# Fitting an antibody to a pyridoxamine 5'-phosphate oxidase family protein

A protein surface that mixes charged and oily groups poses a double problem. A binder must cover the oily parts closely while finding partners for the polar groups it cuts off from water. Here that surface belongs to a pyridoxamine 5'-phosphate oxidase family protein from Pseudoclavibacter, and the binder is an antibody Fv.

Target: MEDDQLITVLSDEESRRLLRATTFGRIAFAVNGRVEIYPINVVFSEPDGEIVFKSAPGFKLAGASIAKEVVFQSDALGDGFATSLVARGGARVLSTEAELERAEQLGVRPLIATPKNEYVAITVAEVSGRRYITGEEAEPLIDTVA

Starting design: VH: QVQLVQSGAEVKKPGSSVKVSCKASGGTFRNLSISWVRQAPGQGLEWMGSINTRLGTANYAQKFQGRVTITADESTSTAYMELSSLRSEDTAVYYCARLAFSDKSHWGQGTLVTVSS VL: DIQMTQSPSSVSASVGDRVTITCRASQGVSIYLNWYQQKPGKAPKLLIYAASKLKSGVPSRFSGSGSGTDFTLTISSLQPEDFATYYCQQFFLGYTFGQGTKVEIK

Backbone model:
């Protein structure tokens, strides 16, 4: 019991709470057997269980809309630890007035602002988090591989 | 083995600003989380904010957002905390500390800041 | 910010007594909780990290337990040098402290 814990596995609830503080990461999804990955600014809407971002029309949204599962990943650096969150779920472009009003209140900013940015929501079906004990003299695993 | 040494006591007037320094010695300044914690006379410890010295990014307690600025200078191995628009209730001992996830957590000696008219 | 609430605010006890201090987080913090001891005029000292791990050099009469929202610091047999104020501090998200528990020796 001691010692072998270089990795702490976080519960779904704990991971969702860390998502509340998460503002940036990357979305990954498969299109015709090819994995695409893009950086995004995000806000996690805990009441809706959704990761929301703004994207340019036709670029990321086409890929995310046709994927039955997308993966959102983020990481953060602490002193003596690093955290990685992975969330999985389906994505959709928001279109109803109610959805757009709720998304606007979240205050998410697009990574690249265009006149026709669209809101995209990822319904988080599962989220996992891991914290890695990095030691005082070790380089952070996540920061150095990004 | 990192030691945190803070700047000396200061007396300030209301409405002014104070900038306290925290020099790290005896180890590397890279990839540290340096926190600022204050303690008013007879009161408890109050976290103000932290900076990751590798990334240069700071995270602030909500109460201090907008009044405190935390920075770090890798070339001098020094972190700084600046508190603006001082009031008499800001009279406190200000600590820098490493609040690490390990047994390596430790504290500077504290800096008394007195705000009086 | 995650709020940390300690109980009791103070305790008066005799040498040899068992002292228990509790700390509750407003949101779960997993095992990311430290305990500190502070004596008058001194900076705080780390006692327990990661909820239950004893810092090197700290006497074994100190122990910590808990995870999630509820945590306990126990002093199994109070000694004269244990007169101090004790703080819990979470580091799951931010670095917030409890309000402190003053231990007074009769």
């Amino acid at each position: 019991m001691e010692d072998d814990q270089l990795i702490t596995v976080l519960s779904d609830e704990e991971s969702r709470r860390l998502l509340r503080a998460t503002t940036f990461g990357r979305i990954a999804f498969a299109v015709n057997g090819r994995v695409e990955i893009y950086p995004i600014n995000v806000v996690f809407s805990e009441p809706d269980g959704e990761i929301v971002f703004k994207s340019a029309p036709g670029f990321k949204l086409a890929g995310a809309s046709i994927a039955k599962e997308v993966v959102f990943q983020s990481d953060a650096l602490g002193d003596g630890f690093a955290t990685s969150l992975v969330a999985r779920g389906g994505a959709r472009v928001l279109s109803t007035e109610a959805e757009l009003e709720r998304a606007e209140q979240l205050g998410v900013r697009p990574l690249i602002a265009t006149p026709k940015n669209e809101y995209v929501a990822i319904t988080v079906a599962e989220v996992s988090g891991r914290r890695y004990i990095t030691g005082e003299e070790a380089e952070p695993l996540i920061d150095t591989v990004a | 083995q990192v030691q945190l040494v803070q700047s000396g006591a200061e007396v300030k007037k209301p409405g002014s600003s104070v900038k306290v320094s925290c020099k790290a010695s005896g180890g590397t300044f890279r990839n540290l989380s340096i926190s600022w914690v204050r303690q008013a006379p007879g009161q408890g410890l109050e976290w103000m904010g932290s900076i990751n010295t590798r990334l240069g990014t700071a995270n602030y307690a909500q109460k201090f957002q907008g009044r405190v600025t935390i920075t770090a200078d890798e070339s001098t191995s020094t972190a700084y905390m600046e508190l603006s628009s001082l009031r008499s209730e800001d009279t406190a001992v200000y600590y820098c500390a490493r609040l690490a996830f390990s047994d390596k957590s430790h504290w500077g000696q504290g800096t008394l800041v007195t705000v009086s008219s | 910010d995650i709020q940390m609430t300690q109980s009791p605010s103070s305790v008066s006890a005799s040498v040899g007594d068992r002292v228990t201090i509790t700390c509750r987080a407003s949101q779960g913090v997993s095992i990311y909780l430290n305990w500190y001891q502070q004596k008058p005029g001194k900076a705080p000292k780390l006692l327990i990290y990661a909820a239950s791990k004893l810092k090197s050099g700290v006497p074994s009469r100190f122990s910590g337990s808990g995870s999630g929202t509820d945590f306990t610091l126990t002093i199994s047999s109070l000694q004269p040098e244990d007169f101090a104020t004790y703080y819990c501090q979470q580091f799951f998200l931010g670095y917030t402290f409890g309000q402190g528990t003053k231990v007074e020796i009769k």

Every structure and binding effect below is computed, and none is measured. Each design edits the template, meaning the best design so far, and is compared with it. The first template is the starting antibody, which has no reliable predicted placement on the target. Numbering runs sequentially along each chain.

## Heavy-chain R98K

For heavy-chain R98K, predicted binding to the target is lower. The edit keeps a positive charge in CDR-H3, but neither version docks convincingly, so contacts cannot explain the difference.

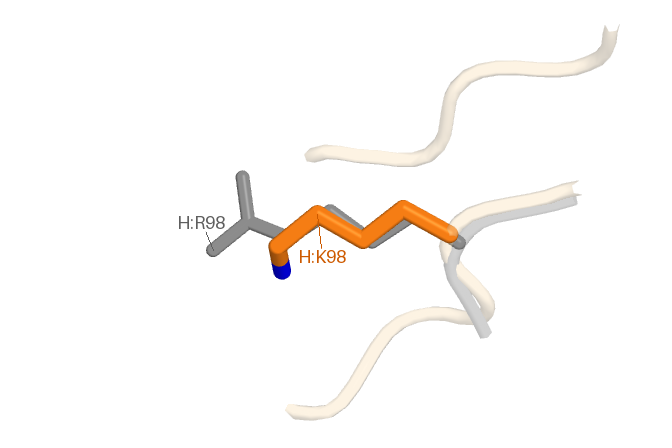
Heavy-chain R98K, with the old binder overlaid on the new pose, the old side chain gray and the new orange; target residues, otherwise blue, are too distant to draw. Here and below, any dashes link polar atoms that lie close in one sampled model; some don't hold up in repeat predictions, and the text doesn't count them.

## Heavy-chain L32Y/light-chain F91L

This variant is predicted to bind the target worse. CDR-H1 gains an aromatic ring and CDR-L3 loses one. With no dependable pose, neither edit can be interpreted, and both are dropped.

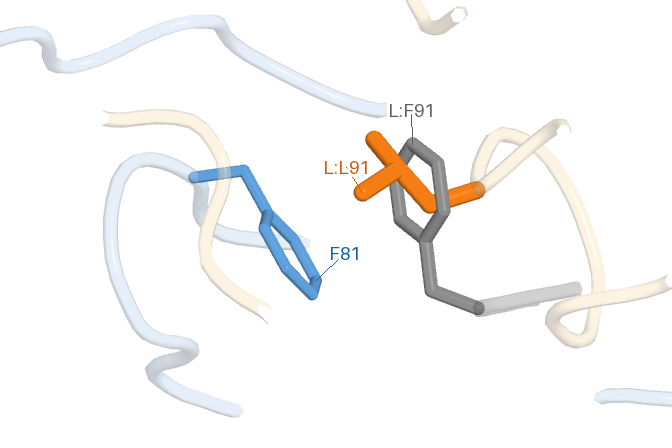
Light-chain F91L with target Phe81.

## Heavy-chain L32M

Let's talk about heavy-chain L32M. It hurts predicted binding. Flexible methionine replaces branched leucine in CDR-H1, but the placement remains too uncertain to supply a reason. The starting antibody stays the template.

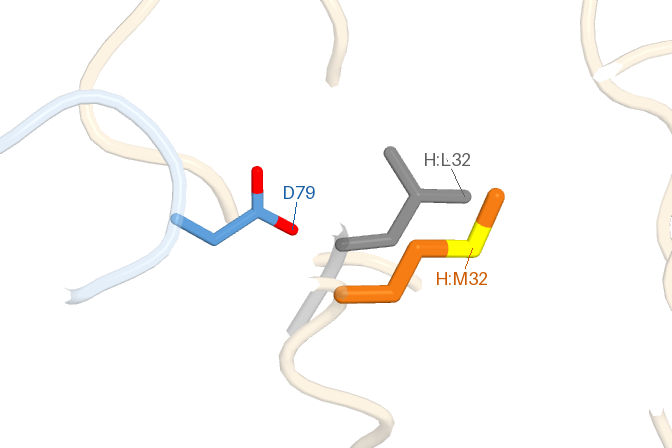
Heavy-chain L32M with target Asp79.

## Light-chain S30N

The light-chain S30N edit seems to help predicted binding. A credible pose now appears, in which Asn30 of CDR-L1 rests against the target's helical Glu14 and hydrogen-bonds to it. Asparagine reaches farther than serine, and its amide can donate to a carboxylate, which may help settle the loop. This design becomes the template.

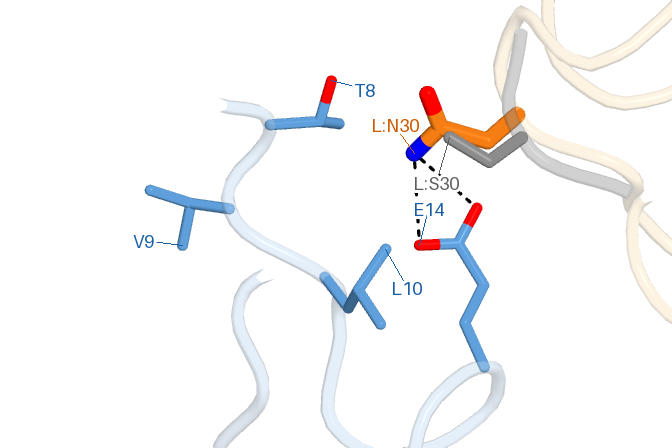
Light-chain S30N with target Thr8, Leu10 and Glu14.

## Light-chain I31P/L93F

For light-chain I31P/L93F, predicted binding is far lower. In the template, Ile31 of CDR-L1 grazes target Thr8, and Leu93 of CDR-L3 lies against target Leu18. The variant loses its defined pose. Proline may distort one loop, or phenylalanine may crowd the other; this pair cannot tell us which.

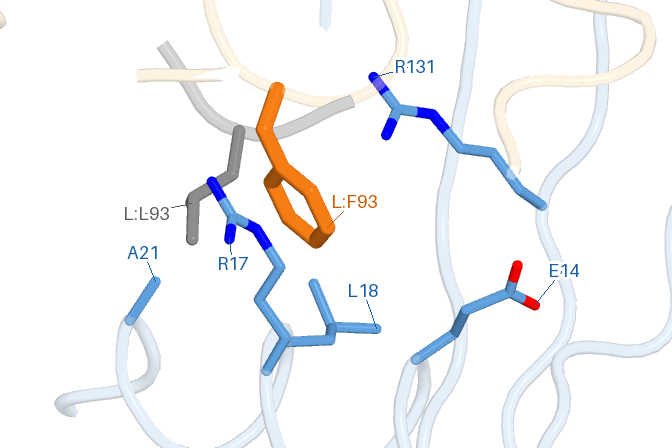
Light-chain L93F with target Arg17, Leu18 and Ala21.

## Heavy-chain R98H/light-chain Y32G

This variant is predicted to bind much worse. In the template, heavy-chain Arg98 forms salt bridges with target Asp79 and Glu136, while light-chain Tyr32 in CDR-L1 hydrogen-bonds to target Thr8 and leans on target Arg131. Histidine is shorter and mostly neutral, and glycine has no side chain. Either loss could explain why the variant no longer docks reliably.

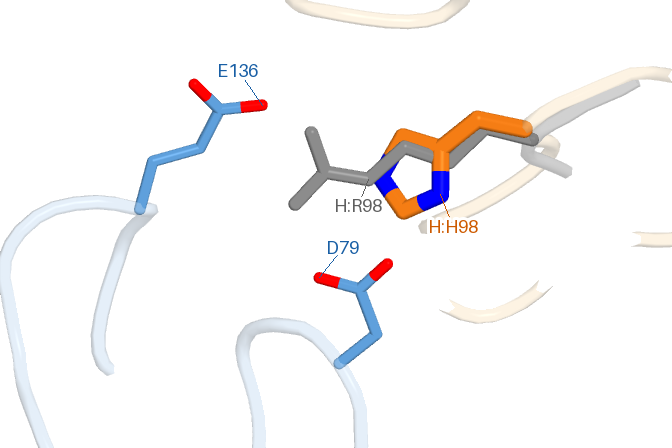
Heavy-chain R98H, overlaid on the earlier pose, with target Asp79 and Glu136.

## Heavy-chain R98K/light-chain Y95F

Consider heavy-chain R98K together with light-chain Y95F. The pair helps predicted binding. Heavy-chain Lys98 keeps the salt bridge to target Asp79 but now only touches target Glu136. In CDR-L3, Tyr95 has no consistent partner, whereas Phe95 meets target Asp79 and Phe81. Shedding the hydroxyl may make the ring easier to bury.

The pose also shifts. Target Asp79 trades a hydrogen bond with the heavy-chain Ser33 backbone for one with the heavy-chain Leu99 backbone. Heavy-chain Phe101 reaches target Gly80, and light-chain Tyr32 reaches target Ile133. Neither edit can be credited alone here, and both join S30N in the template.

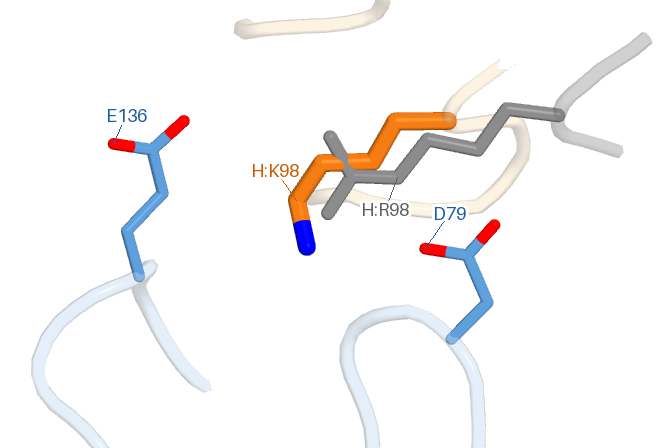
Heavy-chain R98K with target Asp79 and Glu136.

## Heavy-chain F101Y

The heavy-chain F101Y edit seems to hurt modelled binding. Phe101 in CDR-H3 lies on target Gly80, Gly135 and Glu136. Tyrosine instead contacts target Gly80, Phe81 and Ile133, hydrogen-bonding to the backbone of the first two. The antibody moves, and target Asp79 loses its links to heavy-chain Leu99 and light-chain Phe95. The new hydrogen bonds apparently do not repay that disturbance.

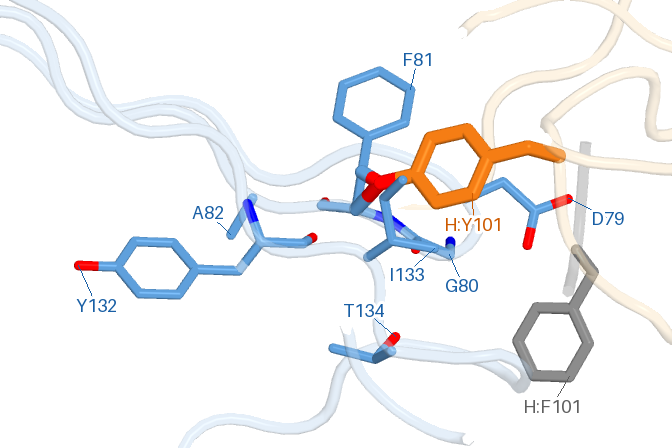
Heavy-chain F101Y with target Asp79, Gly80, Phe81 and Ile133.

## Heavy-chain K98R

For heavy-chain K98R, computed binding is lower. Arginine still pairs with target Asp79, but it lacks lysine's contact with target Glu136, and the pose shifts. Heavy-chain Arg54 gains packing with target Asp143, and light-chain Tyr32 with target Thr8. However, the heavy-chain Leu99 hydrogen bond disappears, along with the recently gained packing at target Gly80 and Ile133.

This reversal isolates position 98, so lysine stays. Since R98K is unfavorable in the starting antibody, its value seems to depend on the residues around it.

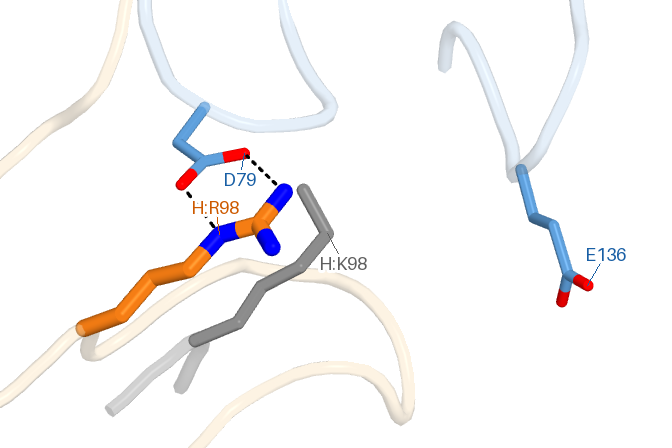
Heavy-chain K98R with target Asp79 and Glu136.

## Light-chain N30T/K53L

The light-chain N30T/K53L variant is expected to bind far worse. It gives up Asn30, which hydrogen-bonds to target Glu14, and Lys53 of CDR-L2, which touches target Leu6. No trustworthy pose remains. Threonine may be too short for the bond, or losing a positive charge may matter against this acidic protein.

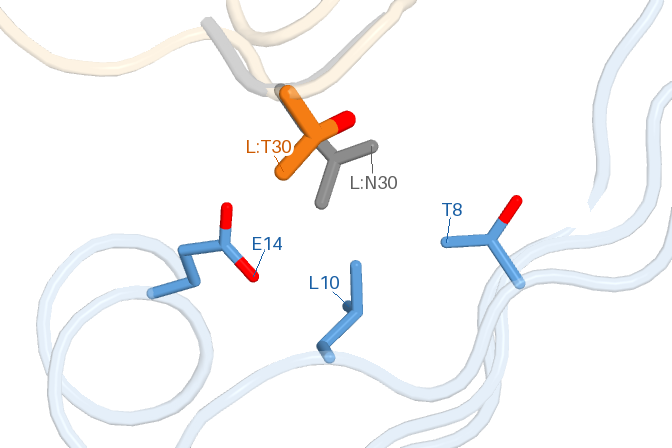
Light-chain N30T, overlaid on the earlier pose, with target Thr8, Leu10 and Glu14.

## Light-chain G28A

Let's talk about light-chain G28A. It badly hurts predicted binding. The backbone of Gly28 in CDR-L1 hydrogen-bonds to target Arg17, and with alanine the antibody has no clear placement. Glycine allows backbone angles that other residues resist, so even a methyl group may reshape this loop.

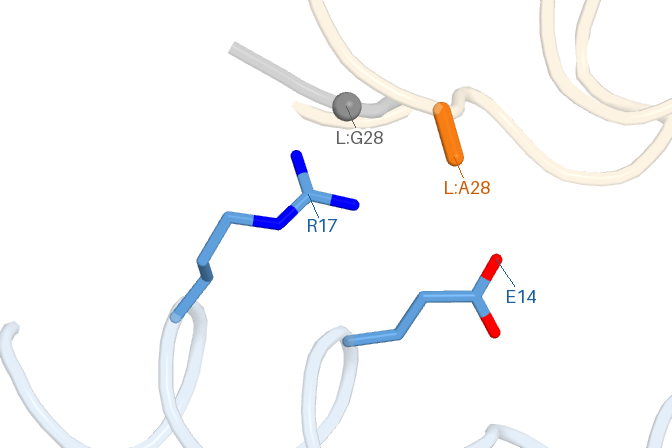
Light-chain G28A with target Glu14 and Arg17.

## Light-chain F91L/F95Y

The light-chain F91L/F95Y pair seems to hurt predicted binding. Phe91 presses against target Phe81 and makes a backbone hydrogen bond to target Arg131, while leucine only brushes them. Tyr95 loses phenylalanine's hold on target Asp79 and Phe81.

In the shifted pose, heavy-chain Phe101 gains a backbone hydrogen bond to target Asp79, but heavy-chain Leu99 loses its own, and packing at target Gly80 and Ile133 is lost. Poorer coverage of target Phe81 is a plausible cause, and either edit could contribute.

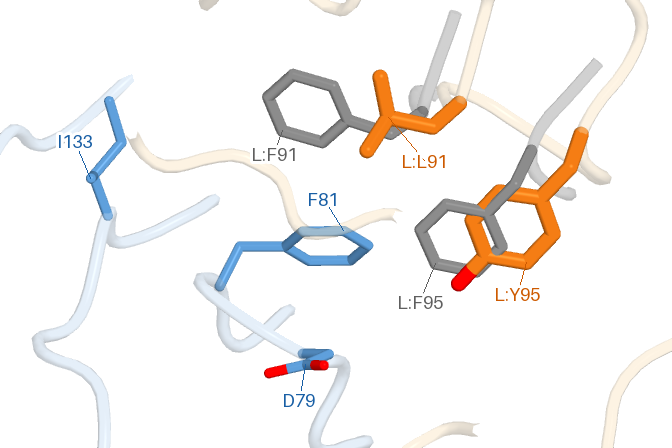
Light-chain F91L/F95Y with target Asp79, Phe81 and Ile133.

## Light-chain F91W

For light-chain F91W, predicted binding is lower. Tryptophan keeps phenylalanine's contacts and adds target Ile133. Heavy-chain Lys98 also gains a salt bridge to target Glu136, and light-chain Tyr32 gains packing with target Thr8, while light-chain Phe95 leaves target Asp79. These contacts do not readily explain the decline, so added contact alone is a poor guide.

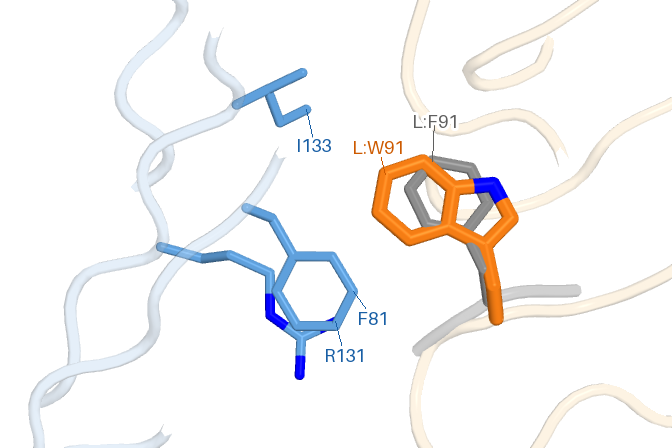
Light-chain F91W with target Phe81, Arg131 and Ile133.

## Light-chain F92W

The light-chain F92W variant is predicted to bind much worse. Phe92 in CDR-L3 nestles against Glu14, Arg17 and Leu18 of the target helix, and its backbone hydrogen-bonds to target Arg131. With tryptophan the pose becomes unreliable, perhaps because the larger ring cannot fit without displacing that backbone.

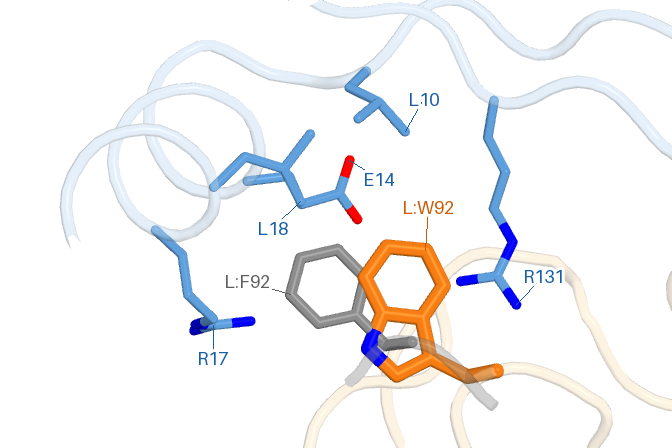
Light-chain F92W with target Glu14, Arg17, Leu18 and Arg131.

## Light-chain L93P

Consider light-chain L93P. It sharply weakens predicted binding. Leu93 makes a hydrophobic contact with target Leu18, and the proline variant finds no convincing placement. Proline both shortens the side chain's reach and constrains the backbone, and either could spoil the fit.

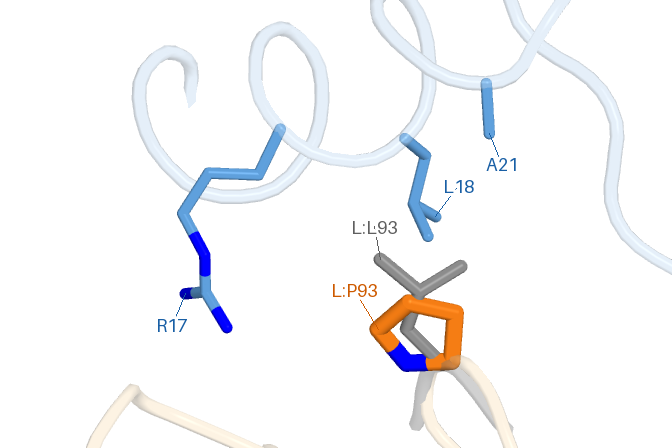
Light-chain L93P, overlaid on the earlier pose, with target Arg17, Leu18 and Ala21.

## Light-chain L93F

The light-chain L93F edit seems to hurt predicted binding severely. Leucine's contact with target Leu18 again gives way to an uncertain pose. L93F could therefore account for the earlier I31P/L93F result, although that does not clear I31P. With both proline and phenylalanine disfavored, this position appears to need leucine's shape as well as its hydrophobicity.

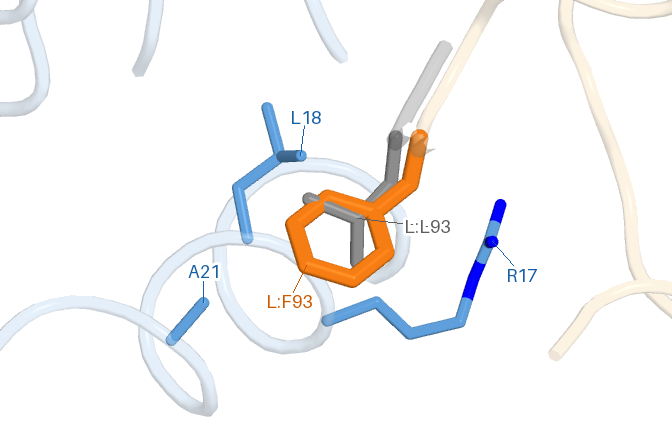
Light-chain L93F with target Arg17, Leu18 and Ala21.

## Heavy-chain F29E

For heavy-chain F29E, predicted binding is higher. Phe29 in CDR-H1 has no lasting target contact, and Glu29 sits near the like charge of target Glu136, which does not explain a gain. Elsewhere, light-chain Tyr32 picks up target Leu10, and light-chain Phe91 picks up target Ile133, so the benefit may be indirect. The edit enters the template.

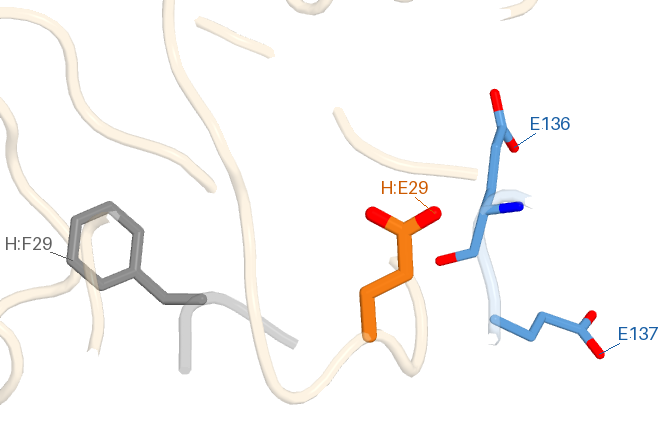
Heavy-chain F29E, with the old binder overlaid on the new pose, beside target Glu136 and Glu137.

## The resulting antibody

The best design overall carries heavy-chain F29E/R98K and light-chain S30N/Y95F. It is predicted to bind far better than the start, with moderate confidence in the modelled interface.

Final design: VH: QVQLVQSGAEVKKPGSSVKVSCKASGGTERNLSISWVRQAPGQGLEWMGSINTRLGTANYAQKFQGRVTITADESTSTAYMELSSLRSEDTAVYYCAKLAFSDKSHWGQGTLVTVSS VL: DIQMTQSPSSVSASVGDRVTITCRASQGVNIYLNWYQQKPGKAPKLLIYAASKLKSGVPSRFSGSGSGTDFTLTISSLQPEDFATYYCQQFFLGFTFGQGTKVEIK

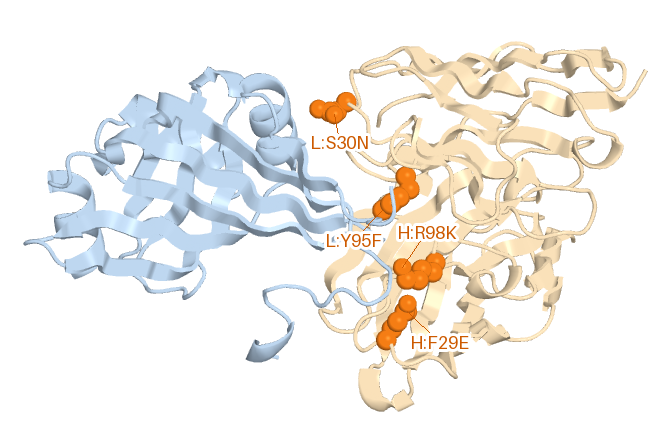
The whole final complex, with the target pale blue, the antibody pale orange and side chains that differ from the start as orange spheres.

## What this target wants from a binder

Along the target helix bearing Glu14, Arg17 and Leu18, the predictions favor a closely fitted light chain: glycine at 28, a hydrogen-bonding asparagine at 30, phenylalanine at 92 and leucine at 93. Over the target's strands, they favor light-chain aromatics, with Tyr32 meeting target Thr8, Arg131 and Ile133, and light-chain Phe91 and Phe95 covering target Phe81. The support for positions 32 and 95 comes from paired edits and is less direct.

The heavy chain faces the target's acidic loops. In the final model, its Leu99 and Ala100 backbones hydrogen-bond to target Asp79, and its Arg54 pairs with target Asp143. The predictions prefer phenylalanine to tyrosine at heavy-chain 101. With the edited light chain they prefer lysine at heavy-chain 98, although it is not among the final model's contacts. Heavy-chain Glu29 is favored for unclear reasons.

The predictions argue against larger rings at light-chain 91 to 93, proline at light-chain 93, alanine at light-chain 28, and new contacts that come at the cost of existing ones around target Asp79.